# Side-chain replacements in a nanobody against ADP-ribosyl-(dinitrogen reductase) hydrolase

The target, ADP-ribosyl-(dinitrogen reductase) hydrolase: MAQSATPNLQISPSVQQKLAGKKPPVKQDEILQCFANREGKFLLDTREDHKSDPPTRWFIAETNFGRKLKIAFIPRGAVVTIRTAYDPNDDELRIYNKHGMQTN

The starting nanobody, numbered sequentially along its chain: EVQLVESGGGLVQPGRSLTLSCAASGFTVSGDTMGWYRQAPGKQRELVALIMGRVPMYADSVKGRFTISRDNAKNSIYLQMNSLRPEDTALYYCAKRNPNSTGPTGAGRLYWGQGTQVTVSS

Co-folded model of the target and the binder:
């Protein structure tokens, strides 16, 4: 199966299937919108059962239509590999508001 | 004051190419996430491409055809548009994140340029 150009945002077939299985499903355009709309920092995922090299980073932002998504990704040079994306729960929103949205 | 000035739009035939430019002032493009948006008549403004640091990202509708780039020396970003289709007809805007925005809405939190019209027609 031919692909057009290899994008610098990469989502593996297994992750694509995972995103399509979210309720509601998460589309790549929504992930792009969240990167474009990000107001807060990228946080490191420091949970012991999620350690990776390089470390996974995450943030919460909104799509252009008001859907809040948590985006988890691994940056590798000029490439961003998506690990997952989903609607965050209230604890994740609280944590991000506390640690990711500090402006003073 | 932040200013963004788009240029390079025009009337082109389907299948042709066009390069858009966005000259920025009041901030340094190298330190910011910047993007290109477009708005066709009667439709909402949509994200086309963004560049975050050195990472370009694209909407599915333009992937493989459009390339965003940054030139830090000229404090500018560009959009190379290849294999243009009538569906690419739109007013194209350069945009950057407004760090003073407090709202959660995406489009309302951006600084925008005035736009440059791209028309793809026979």
């Amino acid at each position: 199966m031919a692909q057009s150009a290899t994008p610098n945002l990469q989502i593996s077939p297994s992750v694509q299937q995972k995103l399509a299985g979210k309720k509601p499903p998460v589309k790549q355009d929504e992930i792009l919108q969240c990167f474009a709309n990000r107001e807060g920092k990228f946080l490191l995922d420091t949970r012991e059962d999620h350690k990776s090299d390089p470390p996974t980073r995450w943030f919460i932002a909104e799509t252009n239509f008001g859907r809040k998504l948590k985006i988890a990704f691994i940056p590798r040079g000029a490439v961003v590999t998506i690990r997952t994306a989903y609607d965050p729960n209230d604890d994740e929103l609280r944590i991000y508001n506390k640690h990711g949205m500090q402006t003073n | 004051e932040v200013q963004l000035v788009e240029s390079g739009g025009g009337l082109v035939q389907p299948g042709r190419s066009l390069t858009l430019s966005c000259a920025a002032s009041g901030f340094t493009v190298s330190g910011d996430t910047m993007g290109w948006y477009r708005q066709a008549p009667g439709k909402q403004r949509e994200l086309v491409a963004l560049i975050m640091g050195r990472v370009p990202m694209y909407a599915d509708s333009v992937k493989g055809r459009f390339t965003i780039s940054r030139d830090n020396a000229k404090n500018s970003i560009y959009l190379q548009m290849n294999s243009l289709r009538p569906e690419d007809t739109a007013l194209y805007y350069c945009a950057k994140r407004n760090p003073n925005s407090t709202g959660p809405t995406g489009a309302g939190r951006l600084y925008w340029g005035q736009g440059t019209q791209v028309t793809v027609s026979s």

All structures and outcomes here were computed rather than measured, so real binding may differ.

## R109Q

In the R109Q variant, predicted binding to the target was weaker than in the starting design. Arg109, in the binder's CDR3 loop, had rested against the target's Glu39 and formed a salt bridge with it. Glutamine could not be placed reliably, so its contacts were unknown, but a neutral amide cannot supply that charge pairing. Arginine stayed.

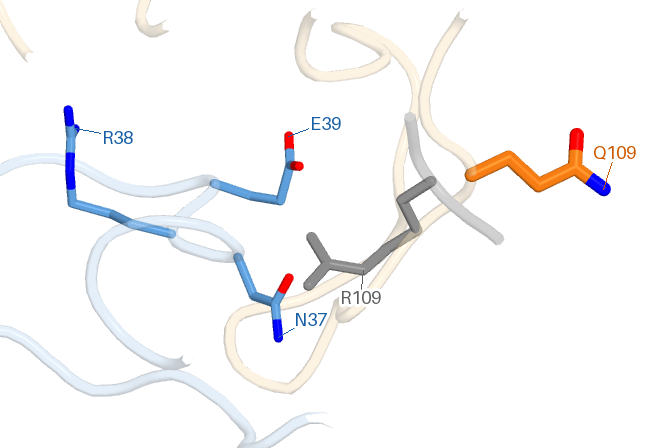
R109Q, with the old side chain in gray, the new one in orange, and the target's Asn37, Arg38 and Glu39 in blue. These views use one predicted model apiece and draw its polar contacts as dashes; the text goes by what most predictions agree on, which may be fewer bonds.

## G106P

When introduced into this binder, G106P improved predicted binding. Gly106 in CDR3 had only grazed the target's Asn37 and Asn64, whereas proline settled against Asn37. Its ring adds contact surface and restricts a backbone that glycine leaves flexible, and either effect may have helped. This candidate became the best design so far.

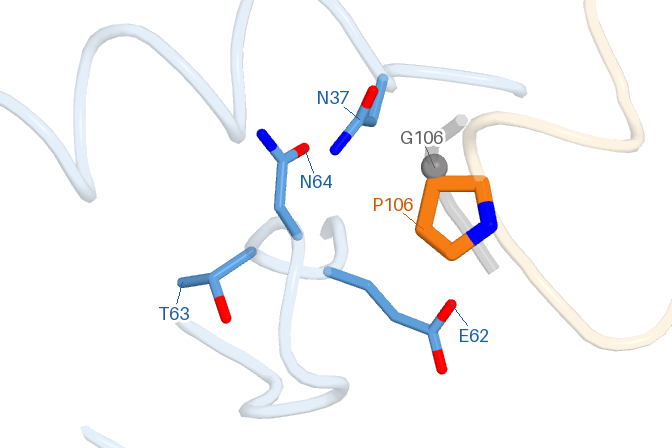
G106P beside the target's Asn37, Glu62, Thr63 and Asn64.

## R109E

R109E, applied to this binder, yielded a much looser predicted binder. In the design carrying Pro106, the binder's Arg109 formed salt bridges with the target's Glu39 and Glu62. Glutamate took up no well-defined position there, plausibly because it brought a negative charge to a patch that was already acidic.

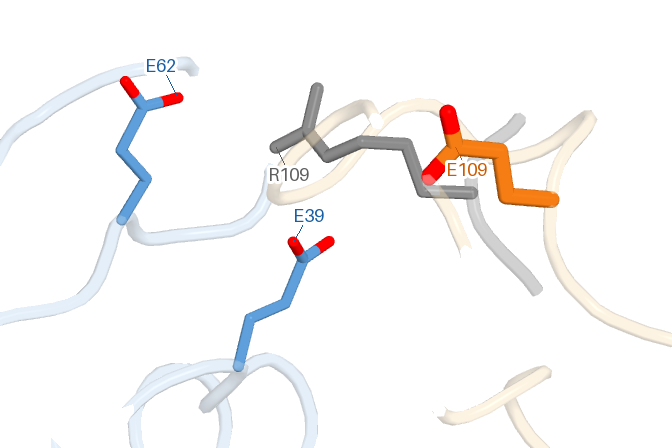
R109E with the target's Glu39 and Glu62.

## Y58R

With Y58R, the modelled hold on the target was about as strong as in the best design so far. Tyr58 in CDR2 had brushed the target's Gln28 and Leu32. Arginine also reached the target's Thr6, Pro7 and Asn8, but just as lightly, while the binder's Asp60 gained packing against the target's Gln28. These additions apparently counted for little, and tyrosine was kept.

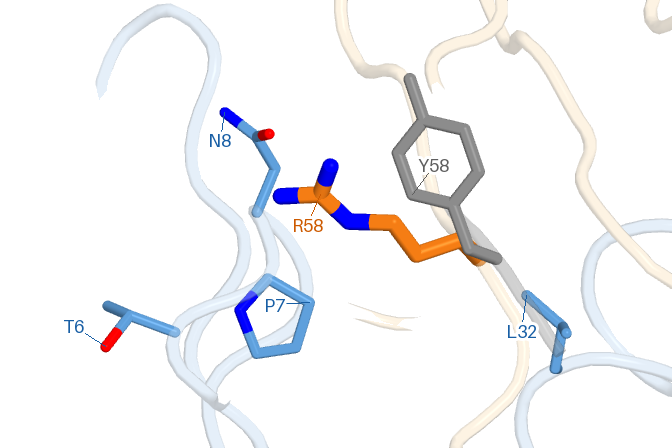
Y58R near the target's Thr6, Pro7, Asn8 and Leu32.

## R109K

Introducing R109K severely impaired predicted binding. Lysine preserved the positive charge, yet it found no dependable placement where arginine had paired with the target's Glu39 and Glu62. Charge alone therefore seemed insufficient. Arginine's longer reach and flat guanidinium group, which donates hydrogen bonds in several directions, may suit these carboxylates better than lysine's compact amine.

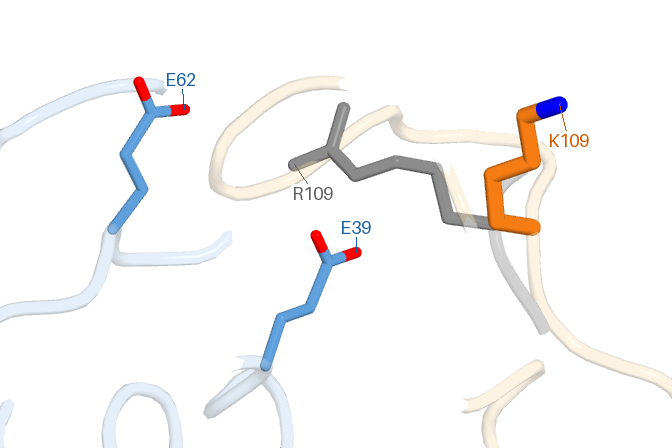
R109K alongside the target's Glu39 and Glu62.

## V55F

The V55F replacement produced a candidate expected to bind more loosely than the best design so far. Val55 in CDR2 had nestled against the target's Asn8, Ala78 and Val80. Phenylalanine kept Ala78 and Val80 but exchanged Asn8 for Pro75 and Gly77 on the target. The larger ring may have fitted this surface less comfortably, and valine stayed.

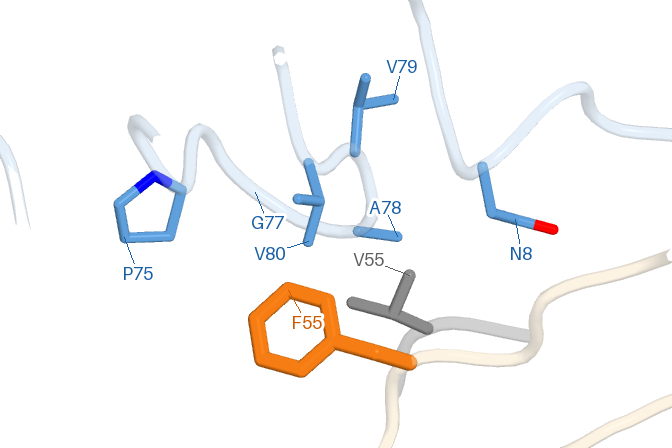
V55F among the target's Asn8, Pro75, Gly77, Ala78, Val79 and Val80.

## R109H

In the R109H variant, computed binding was far weaker than in the best design so far. Where arginine had bridged the target's Glu39 and Glu62, histidine's position was uncertain. Histidine is shorter and mostly uncharged at neutral pH, which probably made it a poor partner for these acids.

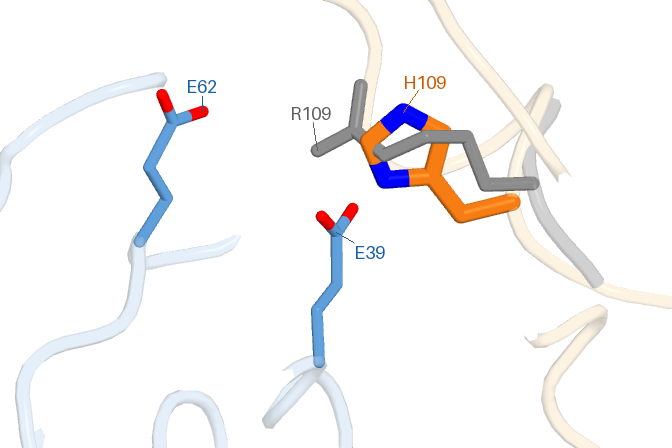
R109H next to the target's Glu39 and Glu62.

## R109Y

Placed in this binder, R109Y sharply reduced predicted binding. Tyrosine had no reliable arrangement in place of arginine's salt bridges to the target's Glu39 and Glu62. It offers length and a hydrogen-bonding hydroxyl but no positive charge, and those features apparently could not stand in for the guanidinium group.

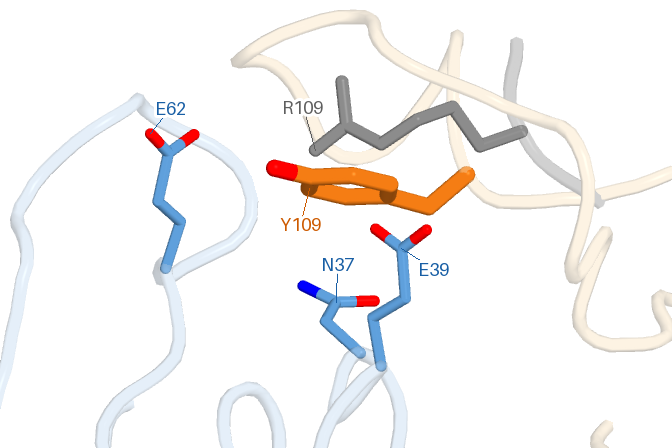
R109Y with the target's Asn37, Glu39 and Glu62.

## A107L

A107L, applied to this binder, yielded a tighter predicted binder. Ala107 in CDR3 had made no lasting contact with the target, while leucine extended far enough to lie against the target's Asn64. Even a polar residue offers surface for packing, and covering it likely accounted for the gain. Leu107 joined Pro106 in the best design so far.

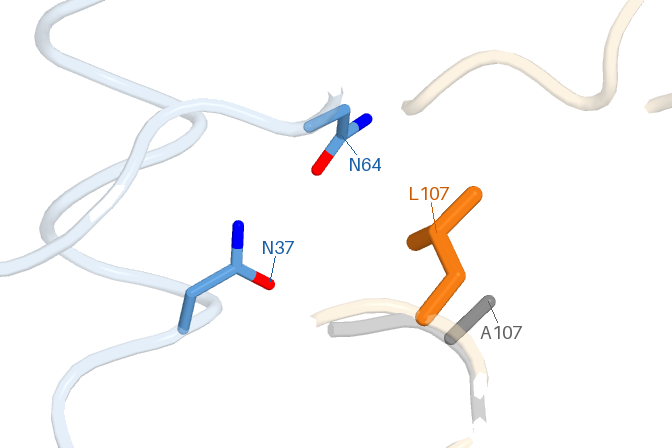
A107L beside the target's Asn37 and Asn64.

## L50W

With L50W, predicted binding was far weaker than in the best design so far. Leu50 in CDR2 had sat against Leu32, Phe35 and Ala36, a hydrophobic face of a target helix. Tryptophan could not be positioned with confidence. Although also hydrophobic, its broad, rigid ring system was probably too large for the space that leucine filled.

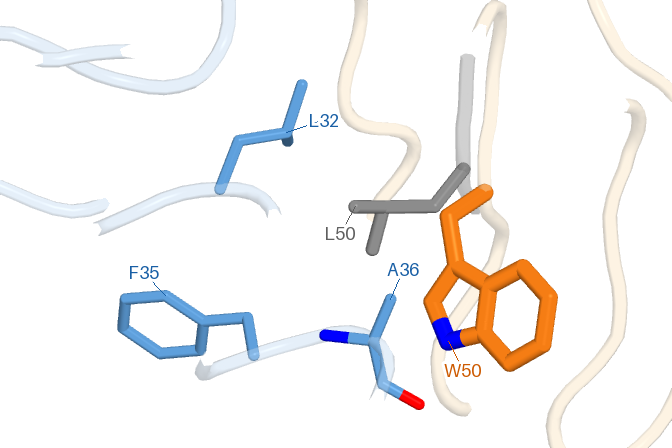
L50W with the target's Leu32, Phe35 and Ala36.

## P56N

When introduced into this binder, P56N had essentially no effect on predicted binding. Pro56 in CDR2 had leaned on the target's Asn8, and with asparagine this became a backbone hydrogen bond to the same residue. Elsewhere, the binder's Arg97 gained a hydrogen bond to the backbone of the target's Arg38. The exchange of packing for polar contacts seemed roughly even, and proline was retained.

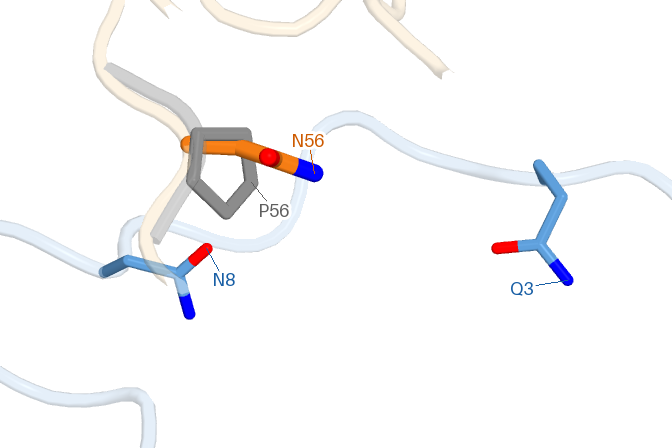
P56N near the target's Gln3 and Asn8.

## R109D

The R109D replacement gave a candidate predicted to bind much more loosely. Arginine's salt bridges with the target's Glu39 and Glu62 were gone, and aspartate's placement remained unresolved. As with glutamate at this position, repulsion between like charges was a likely contributor.

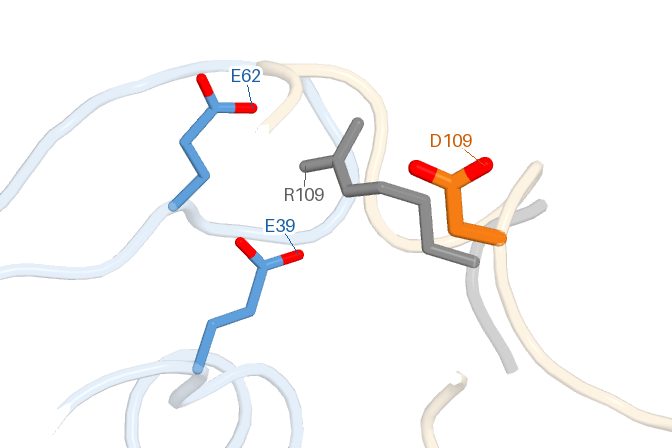
R109D alongside the target's Glu39 and Glu62.

## R109N

In the R109N variant, modelled binding was weaker than in the best design so far. Short, neutral asparagine kept no consistent contact with the target, giving up the salt bridges to its Glu39 and Glu62. The binder's Met57 also lost touch with the target's Val80. A hydrogen bond appeared between the binder's Arg97 and the backbone of the target's Arg38, but apparently did not compensate.

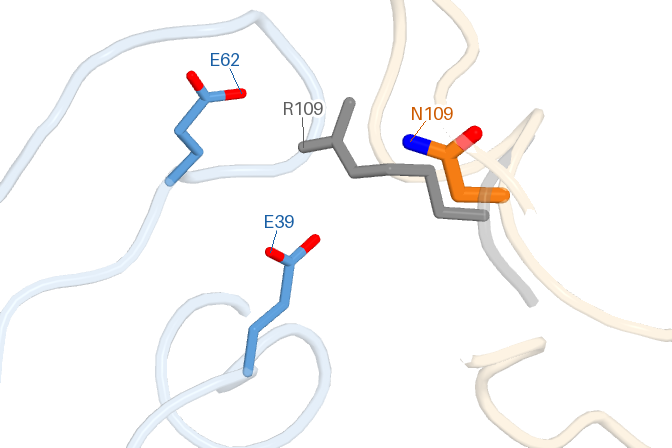
R109N next to the target's Glu39 and Glu62.

## M57I

Introducing M57I greatly impaired predicted binding. Met57 in CDR2 had reached the target's Leu9, Leu32, Phe35 and Val80, and isoleucine kept all but Val80. The binder's Leu50 also came away from the target's Leu32. Isoleucine is shorter and branches near the backbone, so it may have been unable to follow methionine's flexible path into this hydrophobic cluster.

Other shifts looked helpful: the binder's Pro56 gained a backbone hydrogen bond to the target's Asn8, and the binder's Asp60 no longer sat close to the like-charged Asp29 of the target. They did not rescue the candidate, and methionine stayed.

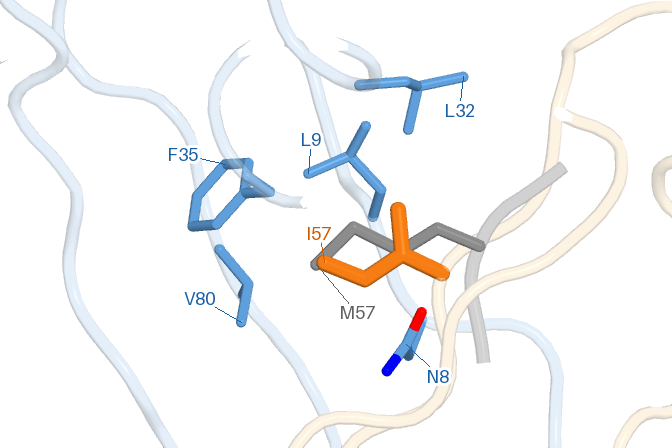
M57I among the target's Asn8, Leu9, Leu32, Phe35 and Val80.

## R97H

R97H, applied to this binder, yielded a candidate about equal in predicted affinity to the best design so far. Arg97 in CDR3 had lain against the target's Glu39, and histidine did the same. Unlike the binder's Arg109, this arginine had no salt bridge to lose, which may explain the tolerance. The replacement was not carried forward.

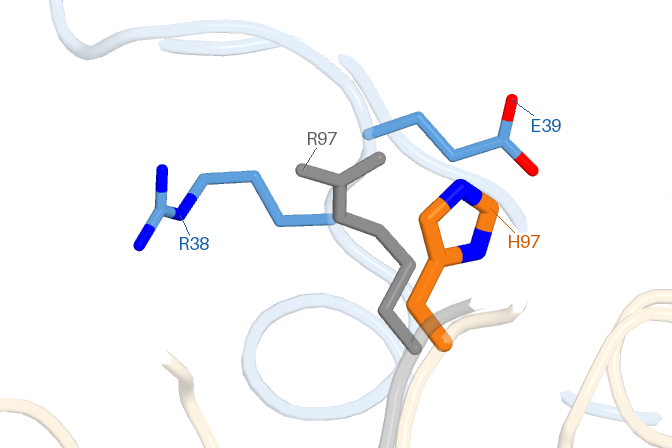
R97H beside the target's Arg38 and Glu39.

## L107H

With L107H, computed binding was far weaker than in the best design so far. Histidine preserved leucine's packing against the target's Asn64 and even added a hydrogen bond to it, so the contacts did not explain the drop. One possibility is that taking a polar ring out of water cost more than the new bond returned. Leucine was kept.

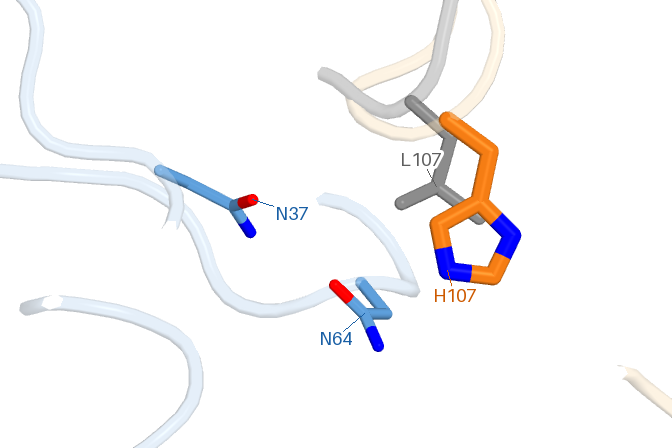
L107H with the target's Asn37 and Asn64.

## R109H with Leu107 in place

When introduced into the binder that now carried Leu107, R109H impaired predicted binding, though by a smaller margin than in the earlier background. This time histidine formed a hydrogen bond with the target's Glu39. That seemed an incomplete substitute for arginine's salt bridges to Glu39 and Glu62, and arginine again stayed.

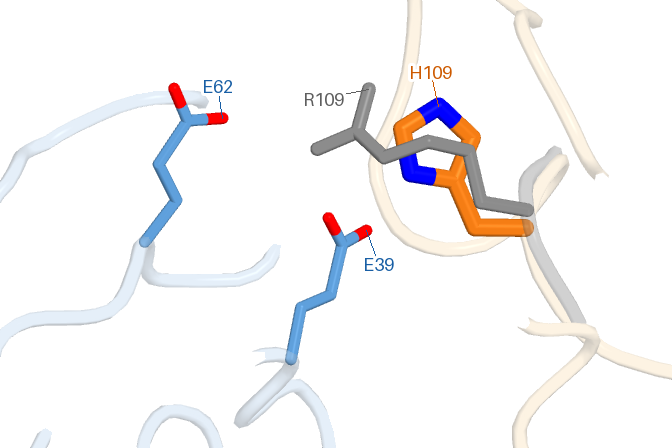
R109H shown with the target's Glu39 and Glu62.

## M52D

The M52D replacement produced a much looser predicted binder. Met52 in CDR2 had pressed against the target's Phe35 and Phe42. Aspartate left those aromatic rings and formed a salt bridge with the target's Arg38. The charge pair was probably worth much less than the hydrophobic packing it displaced, and the candidate was set aside.

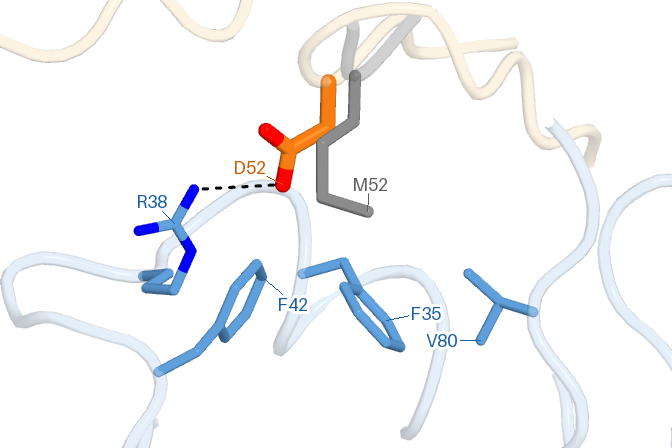
M52D among the target's Phe35, Arg38, Phe42 and Val80.

## L110K

In the L110K variant, predicted binding was stronger than in the best design so far. Leu110 in CDR3 had not engaged the target in any sustained way. Lysine formed hydrogen bonds with the backbone of the target's Ala36 and with its Asn37, at the end of a helix. Backbone carbonyls left exposed at a helix's C-terminal end are natural partners for a positive amine, which may explain the gain. Lys110 was carried forward.

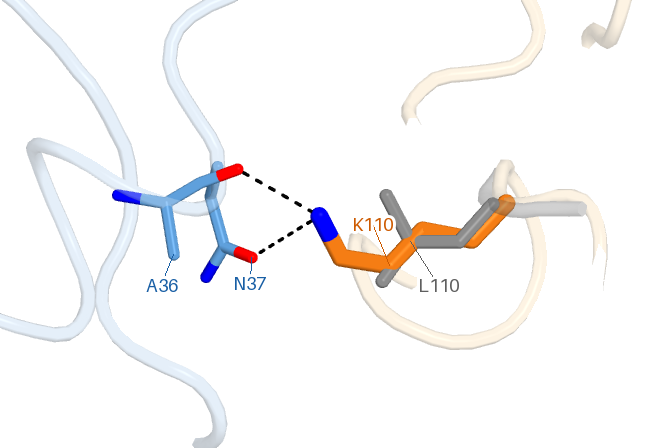
L110K beside the target's Ala36 and Asn37.

## G106P, A107L and L110K together

The best design overall combined G106P, A107L and L110K, all in CDR3. It was predicted to bind far better than the starting nanobody, and its interface was modelled with confidence.

Its sequence: EVQLVESGGGLVQPGRSLTLSCAASGFTVSGDTMGWYRQAPGKQRELVALIMGRVPMYADSVKGRFTISRDNAKNSIYLQMNSLRPEDTALYYCAKRNPNSTGPTPLGRKYWGQGTQVTVSS

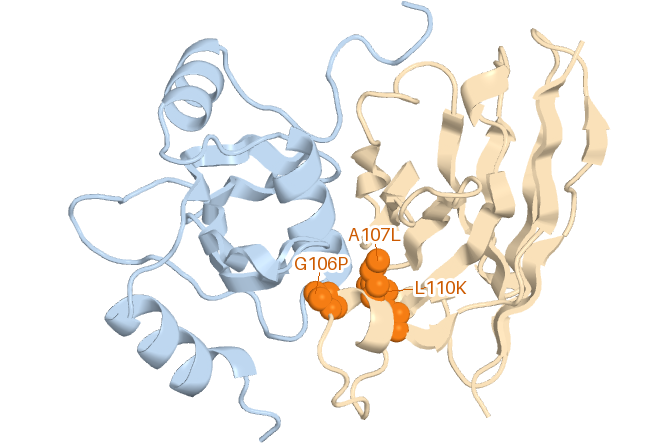
The whole final complex, with the target in pale blue, the binder in pale orange, and the side chains changed by G106P, A107L and L110K as orange spheres.

## What this target wants from a binder

The predictions favored a closely fitted hydrophobic surface over the target's Leu32, Phe35 and Ala36 and nearby Leu9, Phe42 and Val80. In CDR2, that meant leucine at position 50, flexible methionines at 52 and 57, and a compact valine at 55. The binder's framework added Leu47 against the same helix, Gln44 against the target's Phe65 and Asp60 hydrogen-bonded to the target's Gln28, although no replacement tested these.

In CDR3, the predictions favored arginine at 109, paired with the target's Glu39 and Glu62, over every alternative tried, including lysine. Around it, they rewarded side chains that engaged the target from previously idle positions: proline at 106 against the target's Asn37 and Glu62, leucine at 107 against its Asn64, and lysine at 110 donating hydrogen bonds to its Ala36 and Asn37. Binder positions 56, 58 and 97 each tolerated the one replacement tried, without benefit.

The changes to avoid, on these predictions, were large aromatic rings at binder positions 50 and 55, branched isoleucine at 57, an acid at 52, histidine at 107 and the loss of arginine at 109. A new hydrogen bond or salt bridge was no guarantee of tighter predicted binding, especially when it came at the expense of hydrophobic packing.